Substitutions in a nanobody designed against a DUF1828 domain-containing protein

The target was a DUF1828 domain-containing protein from Lactobacillus.

Target sequence: MDKEQLRTDIGNYVASQTNIVRVDKRTLQIATMMIDSYGDTVYVWVEEGEDHYRVSDDGRILFKLDPGQEDKELYDTAEDIALGSGYEFDEEHCEIYVDIDKKNVAQAAMKLAQLQVAISYLN

Starting nanobody, numbered sequentially along the chain: QVQLVESGGGLVQAGGSLRLSCAASGRTDGIYIMAWFRQAPGKEREFVAAVLRLGSTFYADSVKGRFTISRDNAKNTVFLQMNSLKPEDTAVYYCAAKDASVGSGGGKRYDYWGQGTQVTVSS

Predicted complex (target, then binder):
Amino acid sequence: MDKEQLRTDIGNYVASQTNIVRVDKRTLQIATMMIDSYGDTVYVWVEEGEDHYRVSDDGRILFKLDPGQEDKELYDTAEDIALGSGYEFDEEHCEIYVDIDKKNVAQAAMKLAQLQVAISYLN
Amino acid sequence: QVQLVESGGGLVQAGGSLRLSCAASGRTDGIYIMAWFRQAPGKEREFVAAVLRLGSTFYADSVKGRFTISRDNAKNTVFLQMNSLKPEDTAVYYCAAKDASVGSGGGKRYDYWGQGTQVTVSS
């Protein structure tokens, strides 16, 4: 197995497992290859701002864990994890996000997907 | 202040369909979750479906594949299309919403509730 060919094959596989759809003129939804603790696809959103892009989870992972909106400590724990990973936490919408320039969007999206997997195991 | 009004409930035979609507009126700019709950006699109120700010949808396992939540982009109206109805779906269905301008985020109960609409599925 040639190591450079394997690197290329891994990259092509990741691309083939990534699905992106436009949800409105400023917003893309990414279905990532990551799977959470429930066996579900992990999604990331990219919102185009004036000078930046916001990469966020739409509050999806915390809503999945607490659709009844009853577990305050979950949100405090998730905020600590997000901040410790270099992400922001929108307390009003319960969203994990980062504002970032175009060249770093892909990296931020993949890291946010990993973060959602980690958070999914809190419940 | 926001008011939620449900409509579309009624009596239907098993295997049939109903479409519920929930219209939000008043100061709706901060609403970021719209959800459906239901409560059968003698049971606790249970989550049915929700739609989040960027369009994430969630369903209770008992309704996945049969119910579809959608939102009218031009209005703060959410719909619940209920197909393949079963007697077990008999309940009062409630619309609920979370408002970022009023609520402080996750782990806090829904800010607004409708009066409910009865759905009865005969065998």
């Amino acid at each position: 197995m040639d190591k450079e060919q394997l690197r290329t094959d891994i990259g092509n596989y990741v691309a083939s497992q990534t699905n992106i759809v436009r949800v409105d003129k400023r917003t893309l939804q990414i279905a990532t290859m990551m799977i959470d603790s429930y066996g579900d696809t992990v999604y990331v959103w990219v919102e185009e701002g004036e000078d930046h892009y916001r990469v966020s989870d739409d509050g999806r992972i915390l809503f999945k864990l607490d659709p009844g909106q009853e577990d305050k400590e979950l949100y405090d724990t998730a905020e600590d994890i997000a901040l410790g990973s270099g992400y922001e936490f929108d307390e009003e919408h319960c969203e994990i996000y980062v504002d970032i320039d175009k060249k770093n969007v892909a990296q931020a999206a993949m890291k946010l997907a990993q973060l959602q997997v980690a958070i999914s195991y809190l419940n | 202040q926001v008011q939620l009004v449900e409509s579309g409930g009624g009596l239907v035979q098993a295997g049939g369909s109903l479409r519920l609507s929930c219209a939000a009126s008043g100061r709706t700019d901060g609403i970021y979750i719209m959800a459906w709950f239901r409560q059968a006699p003698g049971k606790e109120r249970e989550f049915v479906a929700a739609v989040l700010r960027l369009g994430s949808t969630f369903y209770a396992d008992s309704v996945k594949g049969r119910f579809t939540i959608s939102r009218d982009n031009a209005k703060n109206t959410v719909f619940l299309q209920m197909n393949s109805l079963k007697p077990e779906d008999t309940a009062v269905y409630y619309c609920a919403a979370k408002d970022a301008s009023v609520g402080s985020g996750g782990g806090k109960r829904y800010d607004y509730w409708g009066q409910g609409t009865q759905v009865t599925v005969s065998s």

All structures and binding outcomes described here were computed, and none was measured in an experiment.

The first design carried R53D/S56N/K98F. In CDR2 of the binder, R53 had formed salt bridges with target E47 and E95 and rested on H93, while S56 had packed on target W45 and hydrogen-bonded to D58. K98, in CDR3, had hydrogen-bonded to target Q69. Predicted binding was greatly reduced, and no reliable pose emerged. An aspartate facing two glutamates would probably be repelled, although the three substitutions could not be judged separately.

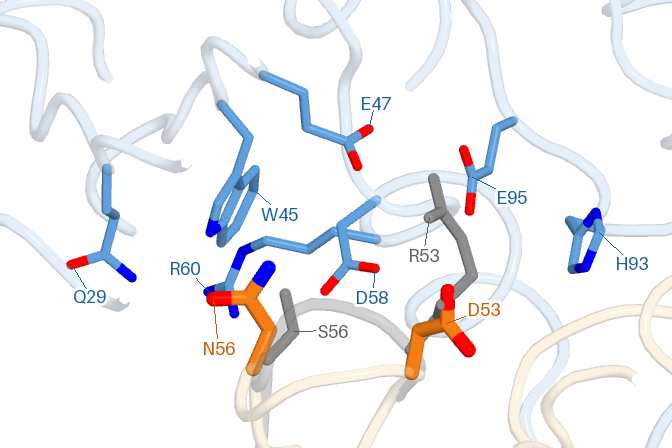
R53D and S56N laid onto the parent pose near target W45, E47, D58 and E95, with old side chains gray, new ones orange and target residues blue. Throughout, dashed lines are the polar contacts of just the one model drawn; some don't hold up in repeat predictions, and the text doesn't count them.

The next design, also made from the starting sequence, was L52I/G107S/Y110F. L52 of CDR2 had packed against target D58 and F63. In CDR3, G107 had lain loosely beside target Q69 and its neighbors, and Y110 had touched Q69 and hydrogen-bonded to the backbone of P67. These conservative changes sharply reduced predicted binding. The complex could not be modelled with confidence, so the contacts did not show which was responsible.

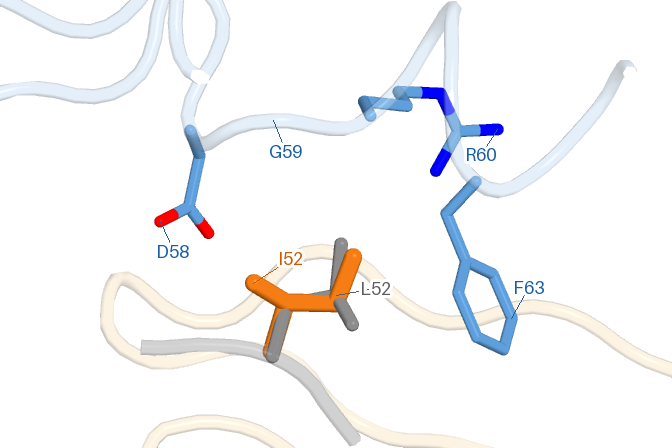
L52I beside target D58, R60 and F63.

G106P replaced a CDR3 glycine that had only grazed target Q69, Y75 and C94. Predicted binding was essentially unchanged. The proline packed against target Y75, and binder R109 gained a salt bridge with E70. The loop evidently tolerated a rigid residue here, but the added contacts brought no clear benefit.

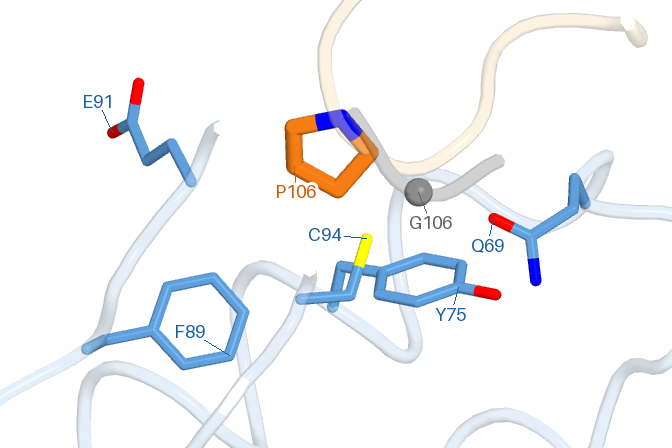
G106P near target Q69, Y75, E91 and C94.

The neighboring glycine, in marginal contact with target Q69, E91 and C94, was changed by G105R. This left predicted binding about the same. The arginine formed salt bridges with target D76, E79 and E91, while binder K98 lost its hydrogen bond to Q69. That loss may have offset the gain, and exposed salt bridges often contribute little because water already solvates the charges well.

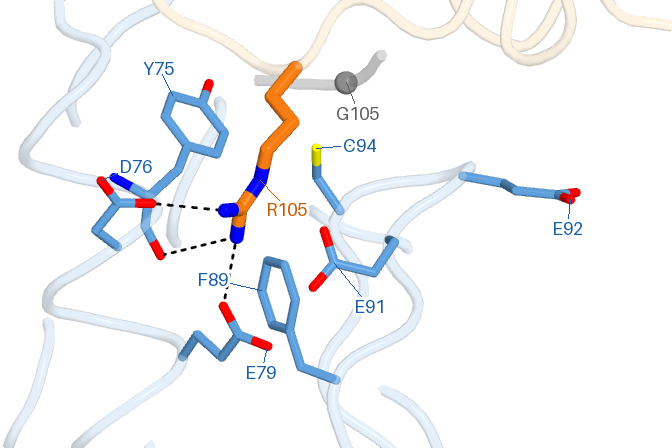
G105R among target Y75, D76, E79 and E91.

T57I altered a CDR2 residue that had scarcely reached target R60. Predicted binding was improved, and this design became the parent sequence. Isoleucine made no more contact than threonine had, though the backbone of binder G107 gained a hydrogen bond to target Q69. The local contacts did not explain the improvement, which may have come indirectly from the way CDR2 was supported.

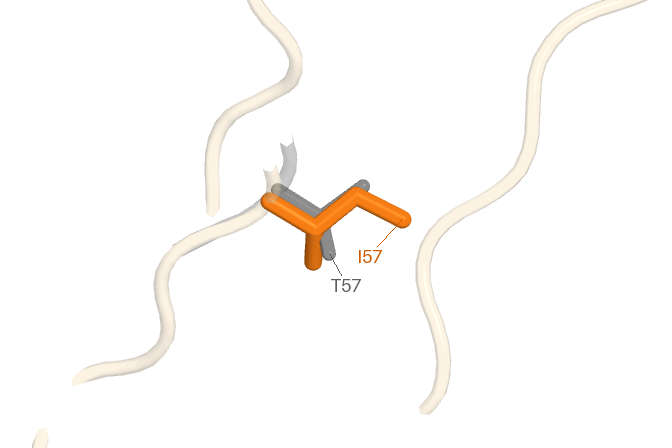
T57I, with no target residue near enough to be drawn.

F58L/G106P/Y110L was then introduced. Binder F58, in CDR2, had packed against target R60, F63 and K64. G106 had made only glancing contacts, and Y110 had engaged target Q69 and the backbone of P67. The combination improved predicted binding, and all three substitutions joined T57I in the parent sequence.

L58 kept the same partners as the phenylalanine, P106 packed on target Y75 and E91, and L110 barely reached Q69. Binder F37 and L52 gained packing on target P67 and R60, respectively, although hydrogen bonds from binder S56 and G107 were lost. The smaller leucines may have let the surfaces settle together differently. No single substitution could be credited, and G106P alone had been neutral earlier.

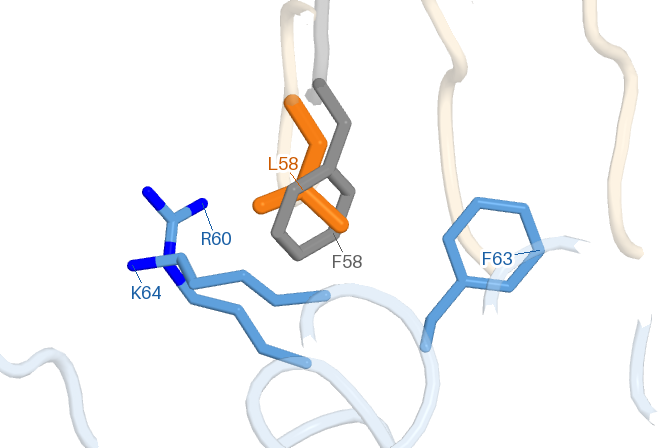
F58L against target R60, F63 and K64.

L52S put a small polar side chain in place of the leucine that lay against target D58, R60 and F63. A large reduction in predicted binding followed. The serine hydrogen-bonded to target D58 but gave up the leucine's packing, and adjacent binder R53 lost its backbone hydrogen bond to D58 and its contact with H93. One new hydrogen bond apparently could not replace the nonpolar bulk that filled the space beside target F63.

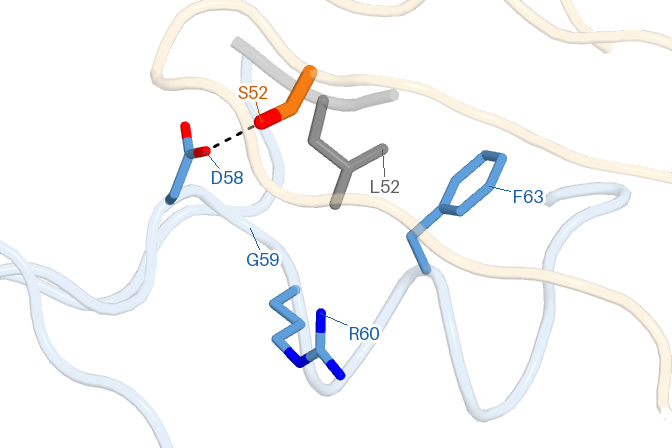
L52S near target D58, R60 and F63.

In L54Y/S104Q/G105K, the CDR2 residue L54 had packed on target W45, E47 and D58, with a backbone hydrogen bond to D58. S104 and G105 of CDR3 had only brushed target E92, and G105 also E91. Predicted binding was strongly reduced.

Y54 reached target V23 and T27 and hydrogen-bonded to E47, but no longer made the backbone bond. Binder R53 lost its salt bridge with E47 and gained one with D58. Q104 remained peripheral, and K105 paired with target E91. Since a positive charge at 105 had been tolerated before, disturbance of CDR2 by the larger tyrosine was a plausible cause, though it was not isolated.

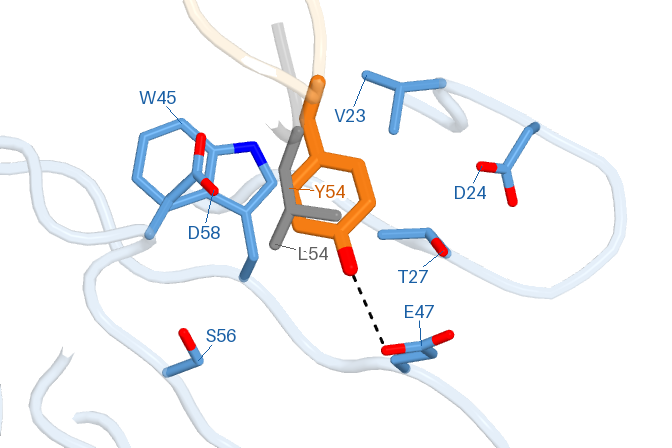
L54Y among target V23, T27, W45, E47 and D58.

S104R changed only the serine at the fringe of the interface near target E92. Predicted binding was reduced. Despite the nearby acidic group, the arginine found no stable partner on the target. The contacts offered no clear reason for the decline, but a positive charge near an acidic surface was evidently not enough to help.

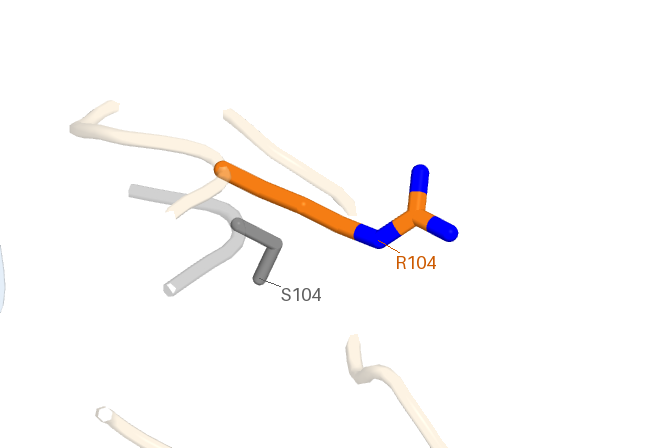
S104R, with no target residue within drawing range.

R53N/L58F/R109V involved two binder arginines: R53, paired with target E47 and E95, and R109 of CDR3, paired with target E70. It also restored phenylalanine where L58 had contacted target R60, F63 and K64. Predicted binding was much reduced, with no dependable pose. Phenylalanine had been accommodated at 58 in the starting sequence, so the removal of one or both arginines was the likelier cause.

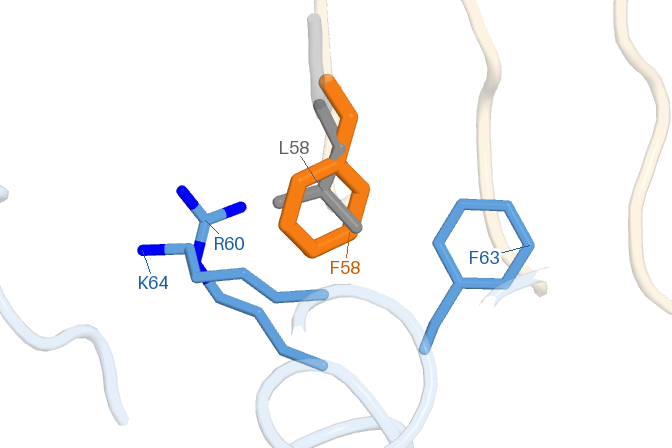
L58F beside target R60, F63 and K64.

R53K retained the positive charge of the residue that bridged target E47 and E95, rested on H93 and made a backbone hydrogen bond to D58. The substitution reduced predicted binding. Lysine kept only the salt bridge with E95, and binder G55 lost its backbone bond to target D58. Charge alone therefore seemed insufficient. The broad, flat guanidinium group of arginine can span two carboxylates and lie against a ring, which lysine's compact amino group does less well.

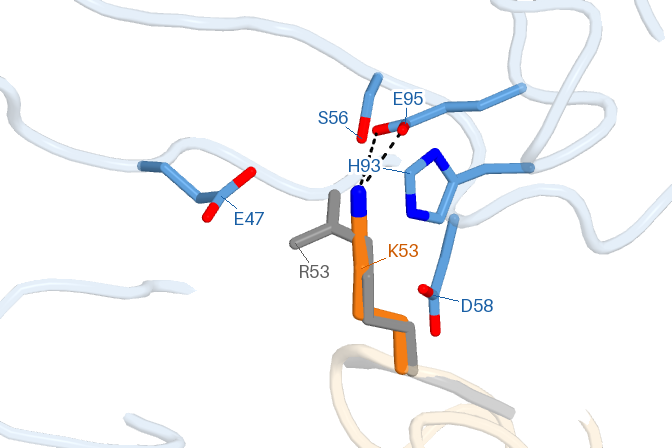
R53K near target E47, D58, H93 and E95.

Another design combined I33A/L54E/P106Y. I33 of CDR1 had packed on target F63, L54 on W45, E47 and D58, and P106 on Y75 and E91. Predicted binding was severely reduced, and the binder could not be placed with confidence. Alanine would cover less of target F63, and glutamate would bring a negative charge close to E47 and D58. Either could have been harmful, as could the bulky tyrosine.

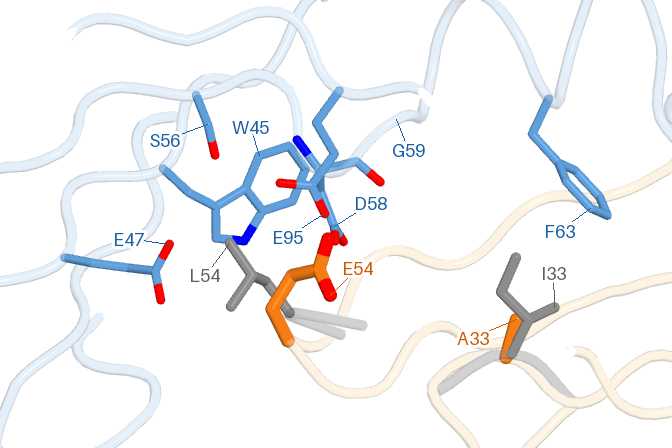
L54E and I33A laid onto the parent pose near target W45, E47, D58 and F63.

Y32W/L58N/P106I touched all three CDRs. Y32 of CDR1 had rested on target H93 and hydrogen-bonded to the backbone of E92. L58 had packed on target R60, F63 and K64, and P106 on Y75 and E91. Together the substitutions greatly reduced predicted binding. W32 packed on target E92 and H93 without the hydrogen bond, and I106 kept the proline's partners, but N58 made only faint contact. Lost nonpolar packing at 58 was a reasonable suspect, though the other substitutions may have contributed.

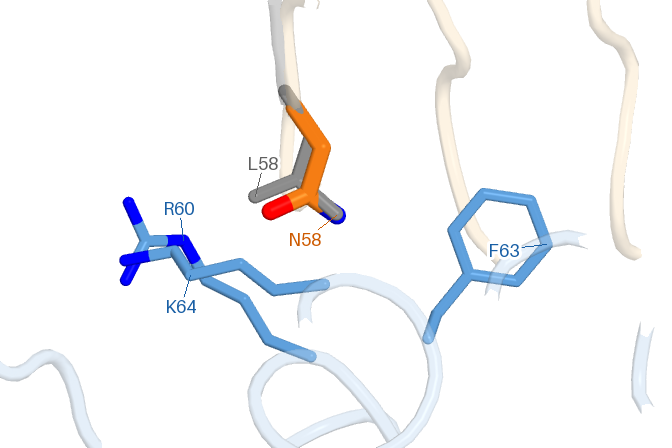
L58N near target R60, F63 and K64.

L52I was next tested alone, at the leucine lying against target D58, R60 and F63. Predicted binding was about unchanged, and the parent sequence was kept. Isoleucine still packed on D58 and F63, with some contacts gained and others lost nearby. Set beside L52S, this suggested that the position needed nonpolar bulk more than an exact shape. It also pointed toward G107S or Y110F in the earlier triple substitution, although the parent had since changed.

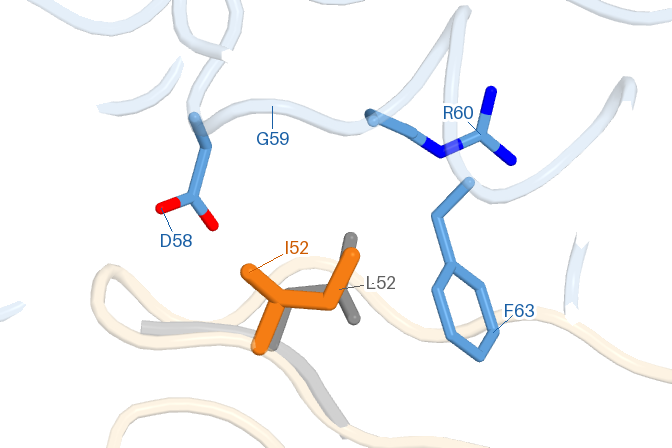
L52I alone, beside target D58, R60 and F63.

Y32F removed the hydroxyl from the CDR1 tyrosine that hydrogen-bonded to the backbone of target E92 and packed on H93. There was no appreciable change in predicted binding. The phenylalanine ring stayed on H93, and binder A100 gained contact with target E92. The hydrogen bond thus appeared dispensable when the ring remained.

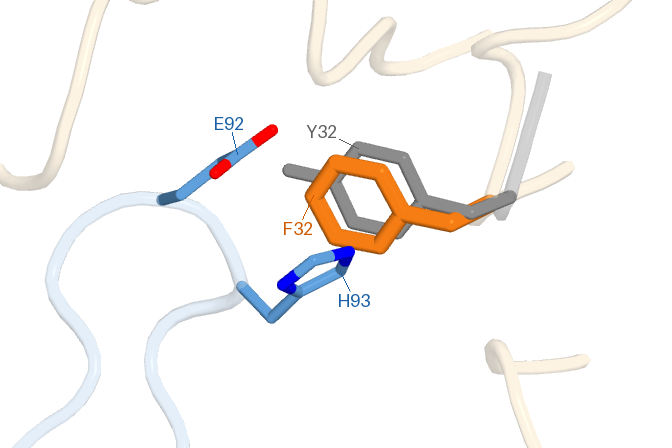
Y32F next to target E92 and H93.

K98R exchanged one basic residue for another at the CDR3 position that hydrogen-bonded to target Q69. Predicted binding was improved, and the substitution was added to the parent sequence. Arginine kept the bond to Q69. Binder A100 gained packing on target H93 and L110 on G68, while F37 left P67. Binder S56 traded a hydrogen bond to target R60 for one to D58. The longer side chain may have seated CDR3 more favorably, since the visible changes lay in the surrounding contacts.

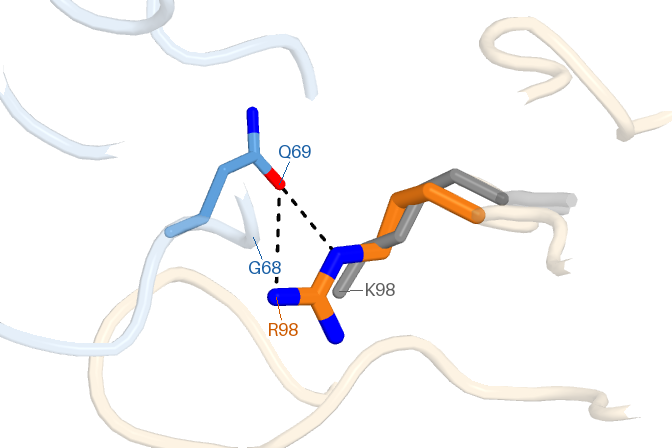
K98R near target G68 and Q69.

G107N added a side chain to the CDR3 glycine whose backbone, in this parent, hydrogen-bonded to the backbone of target Q69. Predicted binding was reduced by a wide margin. The asparagine held no steady contact with the target, and in CDR2, binder L54 and S56 lost hydrogen bonds to target W45 and D58, respectively. The close approach probably required glycine's small size or backbone freedom, which would also fit the result for the design containing G107S.

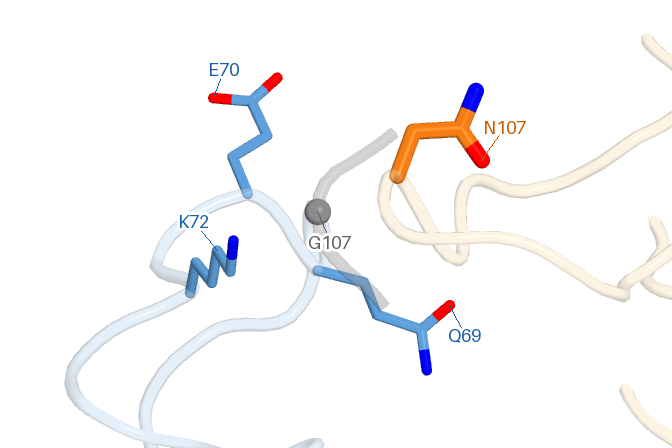
G107N near target Q69, E70 and K72.

The best design overall carried T57I/F58L/K98R/G106P/Y110L. Its predicted binding was greatly improved over the starting sequence, and its interface was modelled with confidence.

Final sequence: QVQLVESGGGLVQAGGSLRLSCAASGRTDGIYIMAWFRQAPGKEREFVAAVLRLGSILYADSVKGRFTISRDNAKNTVFLQMNSLKPEDTAVYYCAARDASVGSGPGKRLDYWGQGTQVTVSS

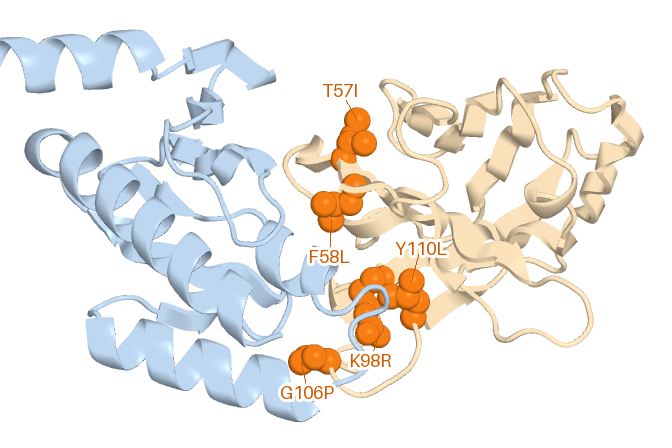
The whole final complex, with the target pale blue, the binder pale orange and side chains that differ from the start shown as orange spheres.

The predictions favored an interface centered on CDR2. Binder position 53 was best served by arginine, which bridged target E47 and E95. Binder residues 53 to 56 hydrogen-bonded to target D58, with leucine at 54 lying on W45. Target F63 was covered by nonpolar binder residues I33, F47, A50, L52 and L58, and position 52 accepted leucine or isoleucine. Isoleucine was preferred to threonine at 57, despite making little contact. Binder position 32 accepted tyrosine or phenylalanine against target H93. In CDR3, the predictions favored arginine at 98 and glycine at 107, both engaging target Q69, while proline at 106 and leucine at 110 were accommodated.

The single substitutions to avoid were serine at 52, lysine at 53, arginine at 104 and asparagine at 107. Combined substitutions also argued, less directly, against acidic residues at 53 or 54, a large ring at 54 and a small polar residue at 58. Extra salt bridges at the rim did not by themselves improve predicted binding, which depended more on preserving the nonpolar packing, the arginine at 53 and the close backbone contacts.